Engineer: The target is a bacterial HIT domain-containing protein.

Target sequence: MLAANDDEANLILHRGAHCFVILNNSPYNPGHLMVLPNREVGELADLTAAERTEMMDLLVRCQAVLQKVMTPAGFNMGLNLGKAAGAGIPTHLHFHVVPRWDGDHNFMPVIGDTRVLPQALSELWTRLKPVFAAA

Starting binder sequence: MKELAREEGIDEAALRKLFEAYKRLARKEGDDRSDEELFRIFKRLVVAYAPHFRAFARRYGPDFDIDDLPL

Here is the predicted structure of the unmutated complex.
Amino acid sequence: MLAANDDEANLILHRGAHCFVILNNSPYNPGHLMVLPNREVGELADLTAAERTEMMDLLVRCQAVLQKVMTPAGFNMGLNLGKAAGAGIPTHLHFHVVPRWDGDHNFMPVIGDTRVLPQALSELWTRLKPVFAAA
Amino acid sequence: MKELAREEGIDEAALRKLFEAYKRLARKEGDDRSDEELFRIFKRLVVAYAPHFRAFARRYGPDFDIDDLPL
């Protein structure tokens, strides 16, 4: 019944007043996070100022948490707006945070077999969650 | 390799095969760094990606064929 049970199953790392953070279950790279508004909003212009402010604050927090836990060398951050740009759910904005390492060359598909990925994601969520809470 | 496998709880033979797969992929992508430099990078990736490496090695052990990997 507790929100934590749903959050672990859904890979939610943080719930804010206006936005939440989720570990992507189809990651481009290990540690791929997304920040979404709580409302189902598909256009940047439809976000409230409070939603935009919290979204940016959470991107900063995602960067800090990933830096502490995984020590990436860099990040790709951005939006895919609309289906033509590759948005998986065009009606609900999701701001990507993708950690990168020098020499990480497409290795995620090798170790991200669909039979092993759920367990790896559950373990990663367990490592990231407390650091996110403390940040 | 042996120390890394022990520290991260990953089957050493599986990890050695994964390093060979990593080198193949790196070379395919045009990375011309030495094997020693690639191993140092690989070690950092194994630490950072430990849940994924551990889950893979637990599922497949050392008996997977590198040629079957999506390289």

Analyst: All structures and binding outcomes here are computed predictions, not measurements.

Engineer: What happens with Ala55 to Asn, in the binder's third helix?

Analyst: Predicted binding is greatly reduced. Ala55 rests against the target's Val116 and Ala120, and the mutant cannot be placed reliably. A larger, polar side chain probably fits poorly in this close, nonpolar contact. The starting design remains the template, the best so far and the basis for new mutations.

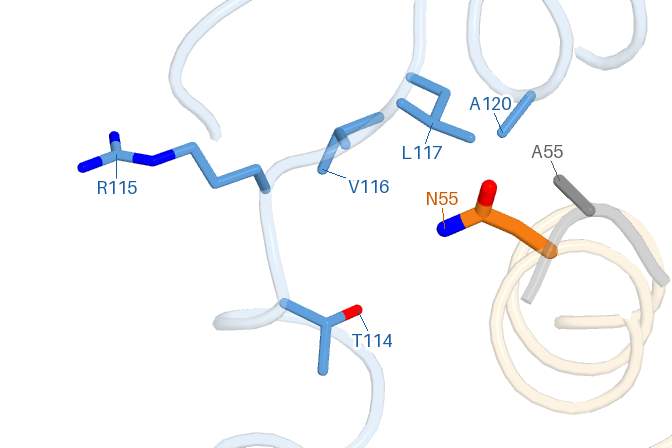
Ala55 to Asn, with the old side chain gray, the new one orange, and target residues, including Val116 and Ala120, blue. Each close-up shows one of several predicted models, with close polar atoms joined by dashes; some don't hold up in repeat predictions, and the text doesn't count them.

Engineer: And its neighbor, Phe56 to Tyr?

Analyst: The modelled interaction gets weaker. Phe56 touches target Ile111, while the mutant has no dependable bound structure. Tyrosine adds only a hydroxyl, which may be costly to bury without a hydrogen-bond partner.

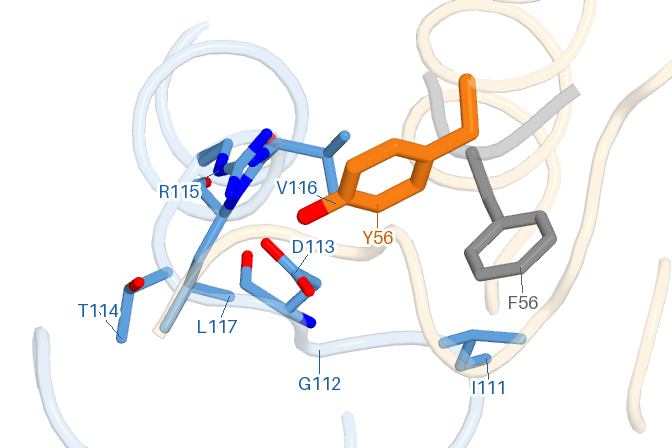
Phe56 to Tyr, overlaid on the template's pose near target Ile111 and Val116.

Engineer: What about Leu45 to Phe with Arg59 to Ser, on the same helix?

Analyst: The pair is predicted to be deleterious. Leu45 lies against target Trp101 and Asp104, and Arg59 meets target Val116 close to the like-charged Arg115. The mutant's placement is uncertain, so neither mutation can be singled out.

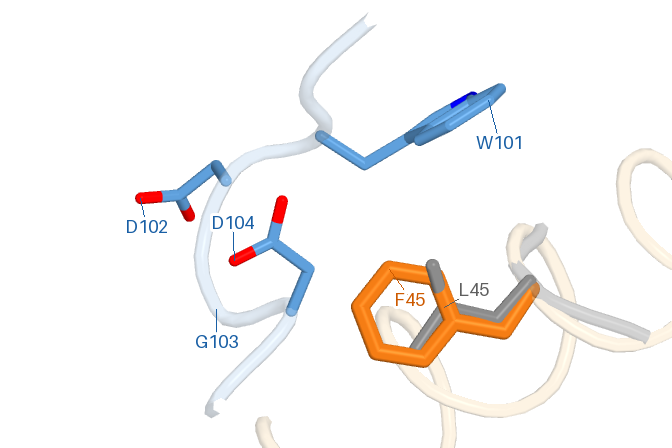
Leu45 to Phe beside target Trp101 and Asp104.

Engineer: Still in the third helix, how do Phe42 to Trp and Arg54 to Phe fare together?

Analyst: The modelled interaction gets much weaker. Phe42 contacts target Phe107, and Arg54 forms a salt bridge with target Glu123. No reliable complex emerges, but tryptophan could crowd the first site, and phenylalanine cannot supply the charge at the second.

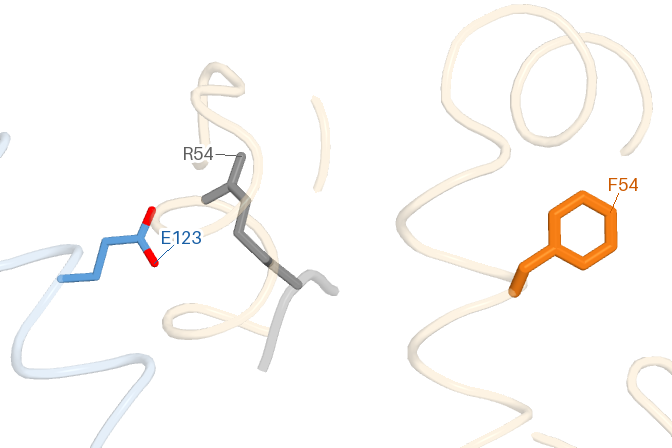
Arg54 to Phe, overlaid on the template's pose beside target Glu123.

Engineer: And Phe53 to Val with Phe56 to Ile, a helical turn apart?

Analyst: Predicted binding is sharply reduced. Both rings touch target Ile111, and Phe53 also reaches target Phe107. The mutant's contacts are uncertain, though its smaller, beta-branched side chains may leave gaps and suit a helix less well.

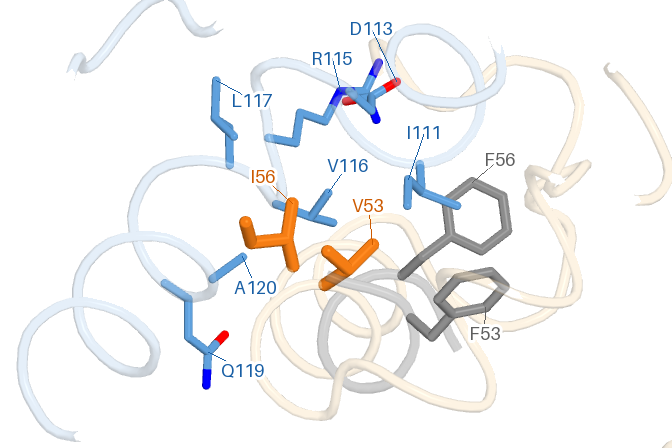
Phe53 to Val and Phe56 to Ile, overlaid on the template's pose near target Ile111 and Val116.

Engineer: What does Arg59 to Val do on its own?

Analyst: Predicted binding is improved. Arginine puts a positive charge near target Arg115, whereas valine nestles against that residue and keeps the contact with target Val116. The binder's Phe56 and Tyr60 now reach Val116 too. Less repulsion and closer nonpolar packing are the likely reasons. This mutant becomes the template.

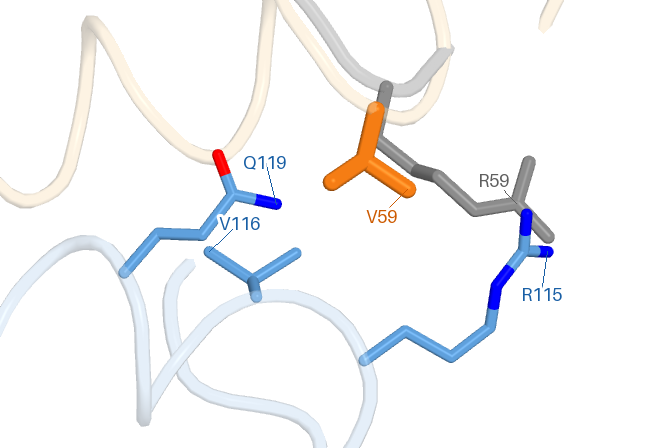
Arg59 to Val beside target Arg115, Val116 and Gln119.

Engineer: What about Tyr49 to Gln with His52 to Tyr, midway along the third helix?

Analyst: The modelled interaction gets stronger. Gln49 keeps target Pro30 and Trp101 but gives up Ile111 and a hydrogen bond to Asn29. Tyr52 retains histidine's contacts with target Pro30, Met108, Ile111 and Ala120, adding Gly112 and Leu117. The larger ring may fill this nonpolar site better, though neither mutation is isolated. Both enter the template.

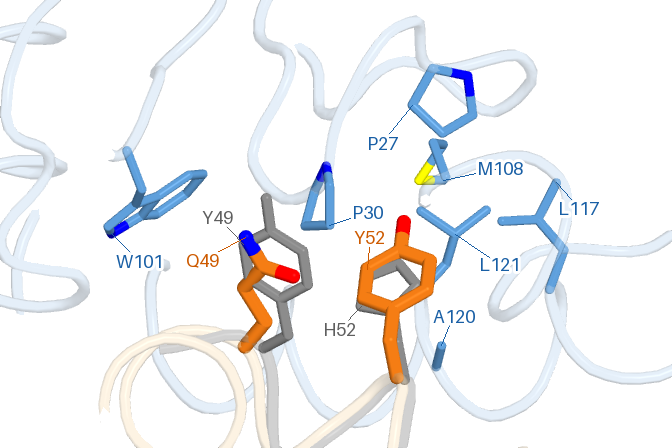
His52 to Tyr and Tyr49 to Gln among target Pro30, Trp101, Met108 and Leu117.

Engineer: And Ile41 to Leu in that helix, with Pro70 to Asp in the binder's tail?

Analyst: Predicted binding is essentially unchanged. Position 41 shifts from target Gly103 to Asp102. Pro70 lies on target Pro109 and Val110, whereas aspartate only grazes Val110. New contacts, including binder Leu71 with Val110, may compensate. The template stays.

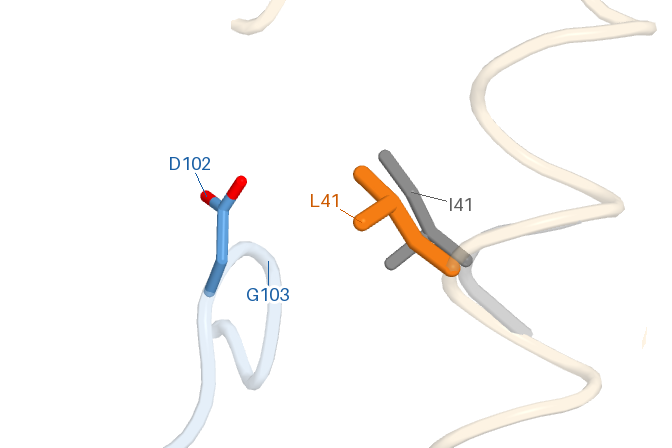
Ile41 to Leu beside target Asp102 and Gly103.

Engineer: Suppose Pro70 to Leu comes with Pro51 to Ser, in the third helix?

Analyst: That is predicted to be strongly deleterious. Pro51 touches target Ala120, Glu123, Leu124 and Arg127. Serine keeps Glu123 and hydrogen-bonds to Arg127 but loses the nonpolar partners, while Leu70 loses target Pro109 and hardly reaches Val110. The hydrogen bond apparently cannot repay the lost packing.

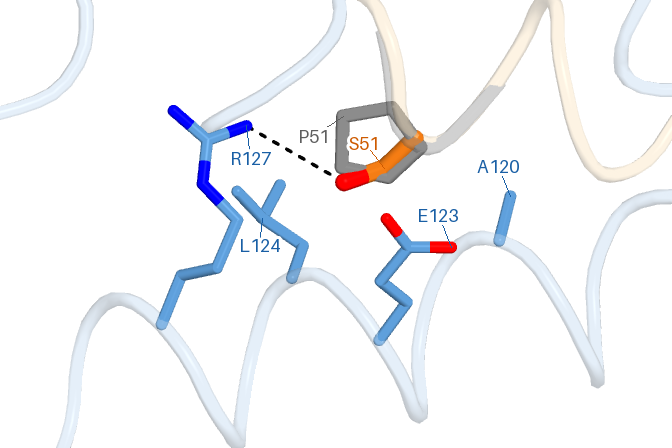
Pro51 to Ser facing target Ala120, Glu123, Leu124 and Arg127.

Engineer: What about Leu18 to Phe, in the second helix, with Gln49 to Asn?

Analyst: Predicted binding is greatly reduced. Phe18 makes fuller contact with target Ile111 than leucine does, and Asn49 keeps target Pro30 and Trp101 while adding Met108. Binder Glu29 loses its hydrogen bond to the backbone of target Asn106, but the contacts do not readily explain so large a drop.

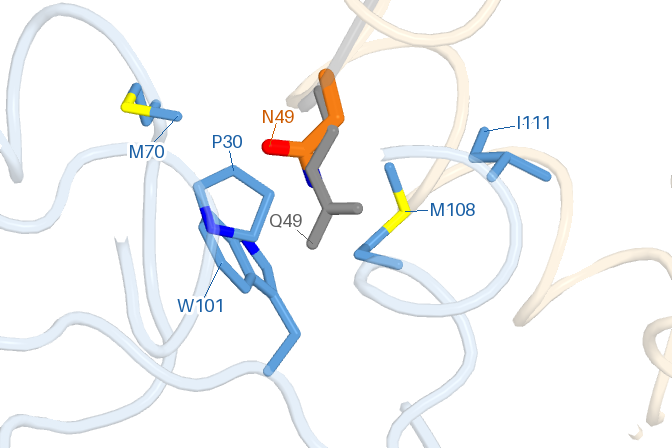
Gln49 to Asn near target Pro30, Trp101 and Met108.

Engineer: And Ala21 to Met, also in the second helix, with Gln49 to Asp?

Analyst: The modelled interaction gets far weaker. Met21 reaches target Phe107, which alanine only brushes. Asp49 adds target Met108 to Pro30 and Trp101, and binder Tyr52 loses target Ile111. Burying a charge among these nonpolar groups may be costly, although methionine could also contribute.

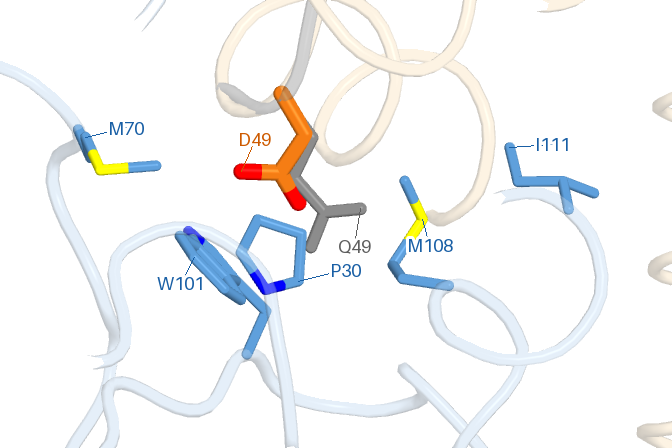
Gln49 to Asp near target Pro30, Trp101, Met108 and Ile111.

Engineer: How does Glu29 to Gln, in the second helix, fare with Arg54 to Glu?

Analyst: The pair is predicted to be neutral. Gln29 still hydrogen-bonds to target His105 and trades the backbone bond to Asn106 for one to His105. Glu54 faces a like charge at its former partner, target Glu123, but forms a salt bridge with Arg127. These exchanges may cancel, and neither mutation is kept.

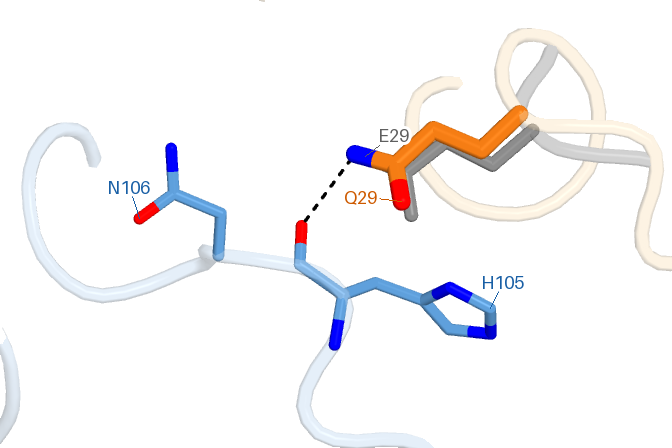
Glu29 to Gln beside target His105 and Asn106.

Engineer: What follows from Tyr52 to Phe with Phe53 to Val?

Analyst: Predicted binding is much reduced. Position 52 loses target Met108 and Gly112, and position 53 keeps target Phe107 but loses Ile111. Some of the binder's tail contacts go too, suggesting a looser fit across the nonpolar patch.

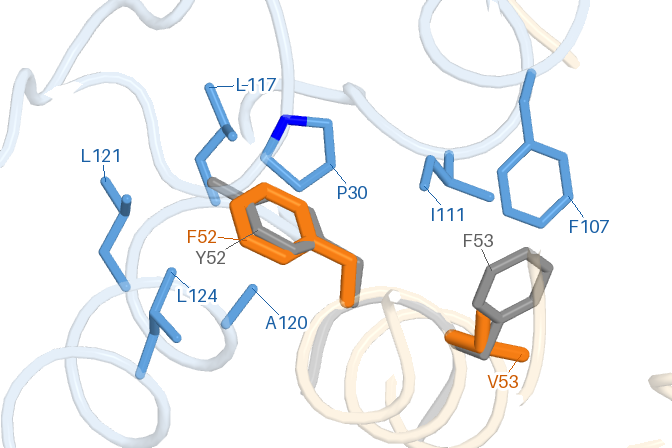
Tyr52 to Phe and Phe53 to Val near target Phe107, Ile111 and Leu117.

Engineer: And Glu29 to Asp with Tyr52 to Gln?

Analyst: The modelled interaction gets weaker. The shorter Asp29 holds target His105 but loses the Asn106 backbone bond. Gln52 gains a hydrogen bond to the backbone of target Met108 while losing Pro30, Gly112 and Leu117. Lost reach at either position could be responsible.

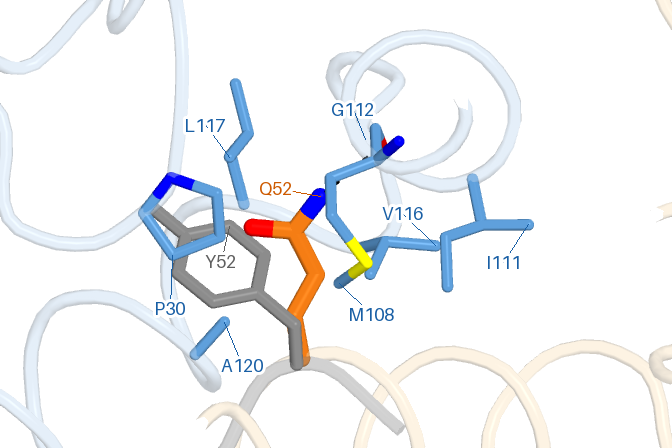
Tyr52 to Gln among target Pro30, Met108, Gly112 and Leu117.

Engineer: What does Tyr52 to Phe do alone?

Analyst: Predicted binding is about unchanged, and the template keeps tyrosine. Phenylalanine preserves the ring's target contacts except Gly112, so the hydroxyl seems dispensable. This points to Phe53 to Val, alone or in combination, as the liability in the earlier pair.

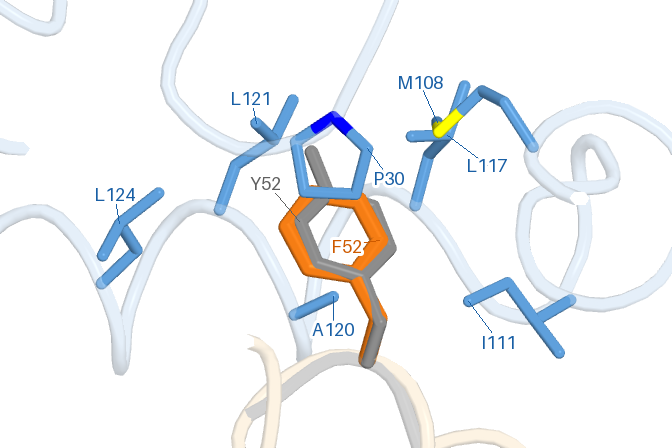
Tyr52 to Phe among target Pro30, Met108, Ile111 and Leu117.

Engineer: How about Ala13 to Gln with Leu25 to Val, both in the second helix?

Analyst: The pair is predicted to be beneficial. Position 13 has no lasting target contact either way. Val25 keeps target Asn106 and Phe107 but releases His105, while binder Ala21 settles against Phe107 and binder Glu29 against Asn106. The smaller side chain may let the helix sit closer, though an effect of Gln13 cannot be excluded. Both join the template.

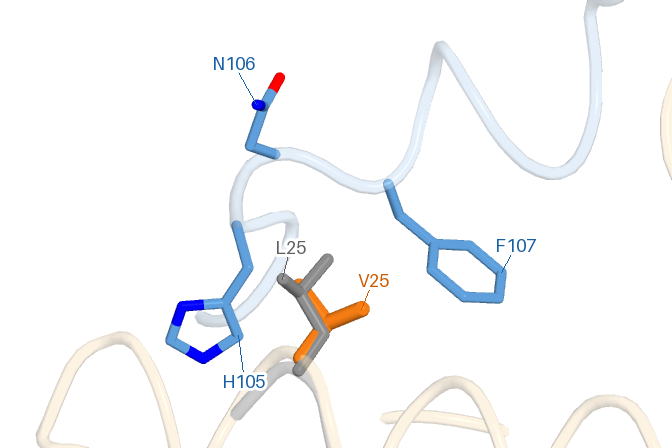
Leu25 to Val beside target His105, Asn106 and Phe107.

Engineer: And Leu69 to His, in the tail?

Analyst: Predicted binding is reduced. Leu69 only skims target Val110 in this template, yet histidine loses even that, and binder Pro70 comes away from target Pro109 and Val110. Leucine may help position the tail.

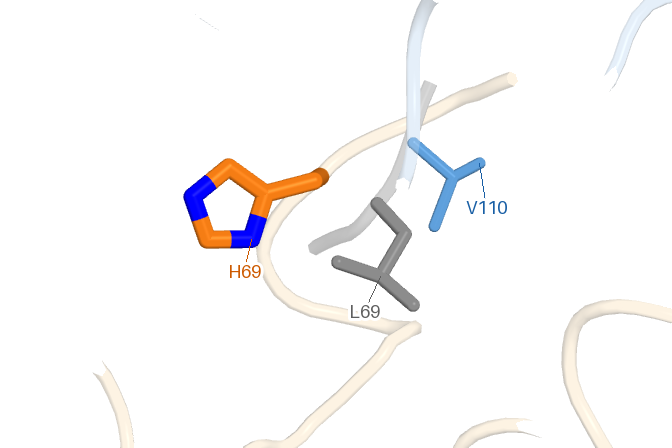
Leu69 to His near target Val110.

Engineer: What about Tyr22 to Leu, in the second helix, with Pro51 to Asn?

Analyst: The modelled interaction gets far weaker, with no trustworthy bound arrangement. Tyr22 hydrogen-bonds to the backbone of target Gly103 and lies against His105 and Phe107. Leucine cannot make that bond, and asparagine brings a polar group where proline meets target Ala120 and Leu124. Either could matter.

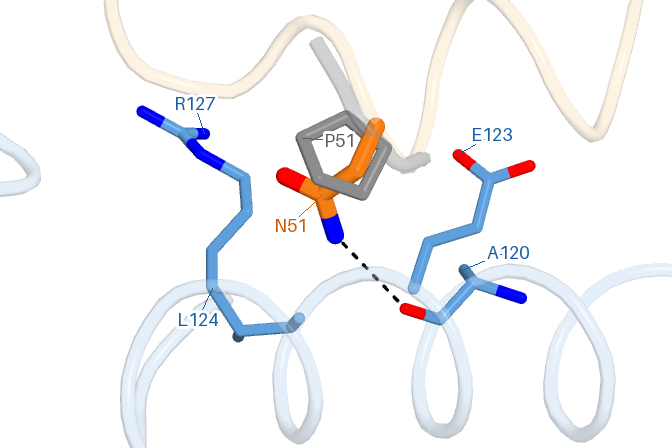
Pro51 to Asn near target Ala120, Glu123, Leu124 and Arg127.

Engineer: And Arg58 to Glu, in the third helix?

Analyst: It is predicted to be neutral and is not kept. A salt bridge with target Glu123 gives way to a hydrogen bond with target Gln119, plausibly an even trade.

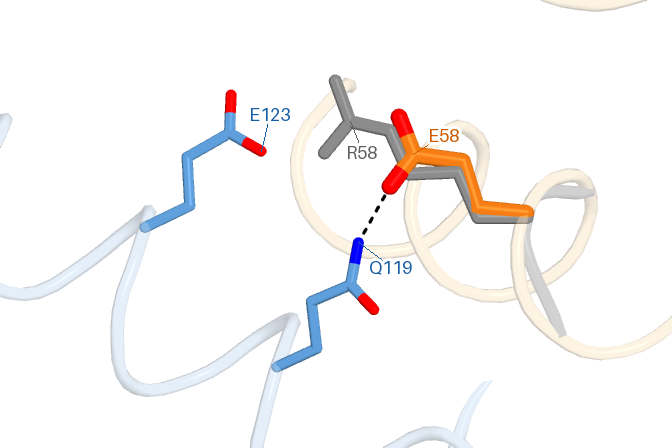
Arg58 to Glu near target Gln119 and Glu123.

Engineer: Which design is best overall?

Analyst: The template carrying Ala13 to Gln, Leu25 to Val, Tyr49 to Gln, His52 to Tyr and Arg59 to Val. Its predicted binding is greatly improved over the start, and its interface is modelled with confidence.

Final sequence: MKELAREEGIDEQALRKLFEAYKRVARKEGDDRSDEELFRIFKRLVVAQAPYFRAFARVYGPDFDIDDLPL

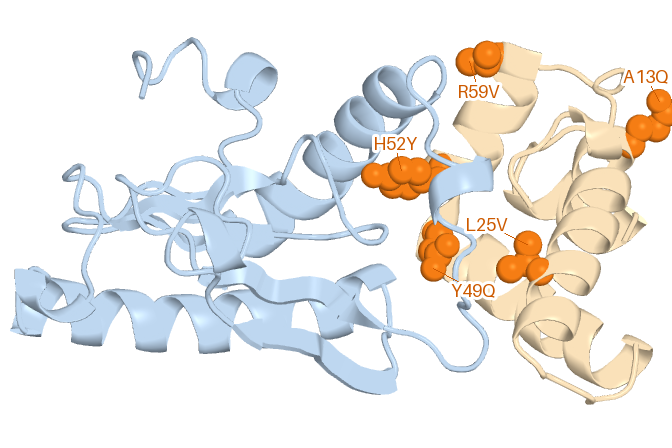
The final complex, with the target pale blue, the binder pale orange, and side chains that differ from the start as orange spheres.

Engineer: What does this target want from a binder?

Analyst: The predictions favor close nonpolar packing over the target's Pro30, Phe107, Met108, Ile111, Val116, Leu117 and Ala120. On the binder, that means tyrosine or phenylalanine at 52, phenylalanines at 53 and 56, a small alanine at 55, and valine rather than a positive charge at 59. They also favor keeping Gln49 and Pro51, though that evidence comes from paired mutations, and Leu69 in the tail.

Along the target's loop from Gly103 to Phe107, the favored binder offers Tyr22, a compact Val25 and a long hydrogen-bonding side chain at 29. Charges at binder positions 54 and 58 appear flexible, probably because alternative partners lie nearby. The predictions argue against shrinking the central rings, shortening Gln49, or adding polar groups at 55 and 56.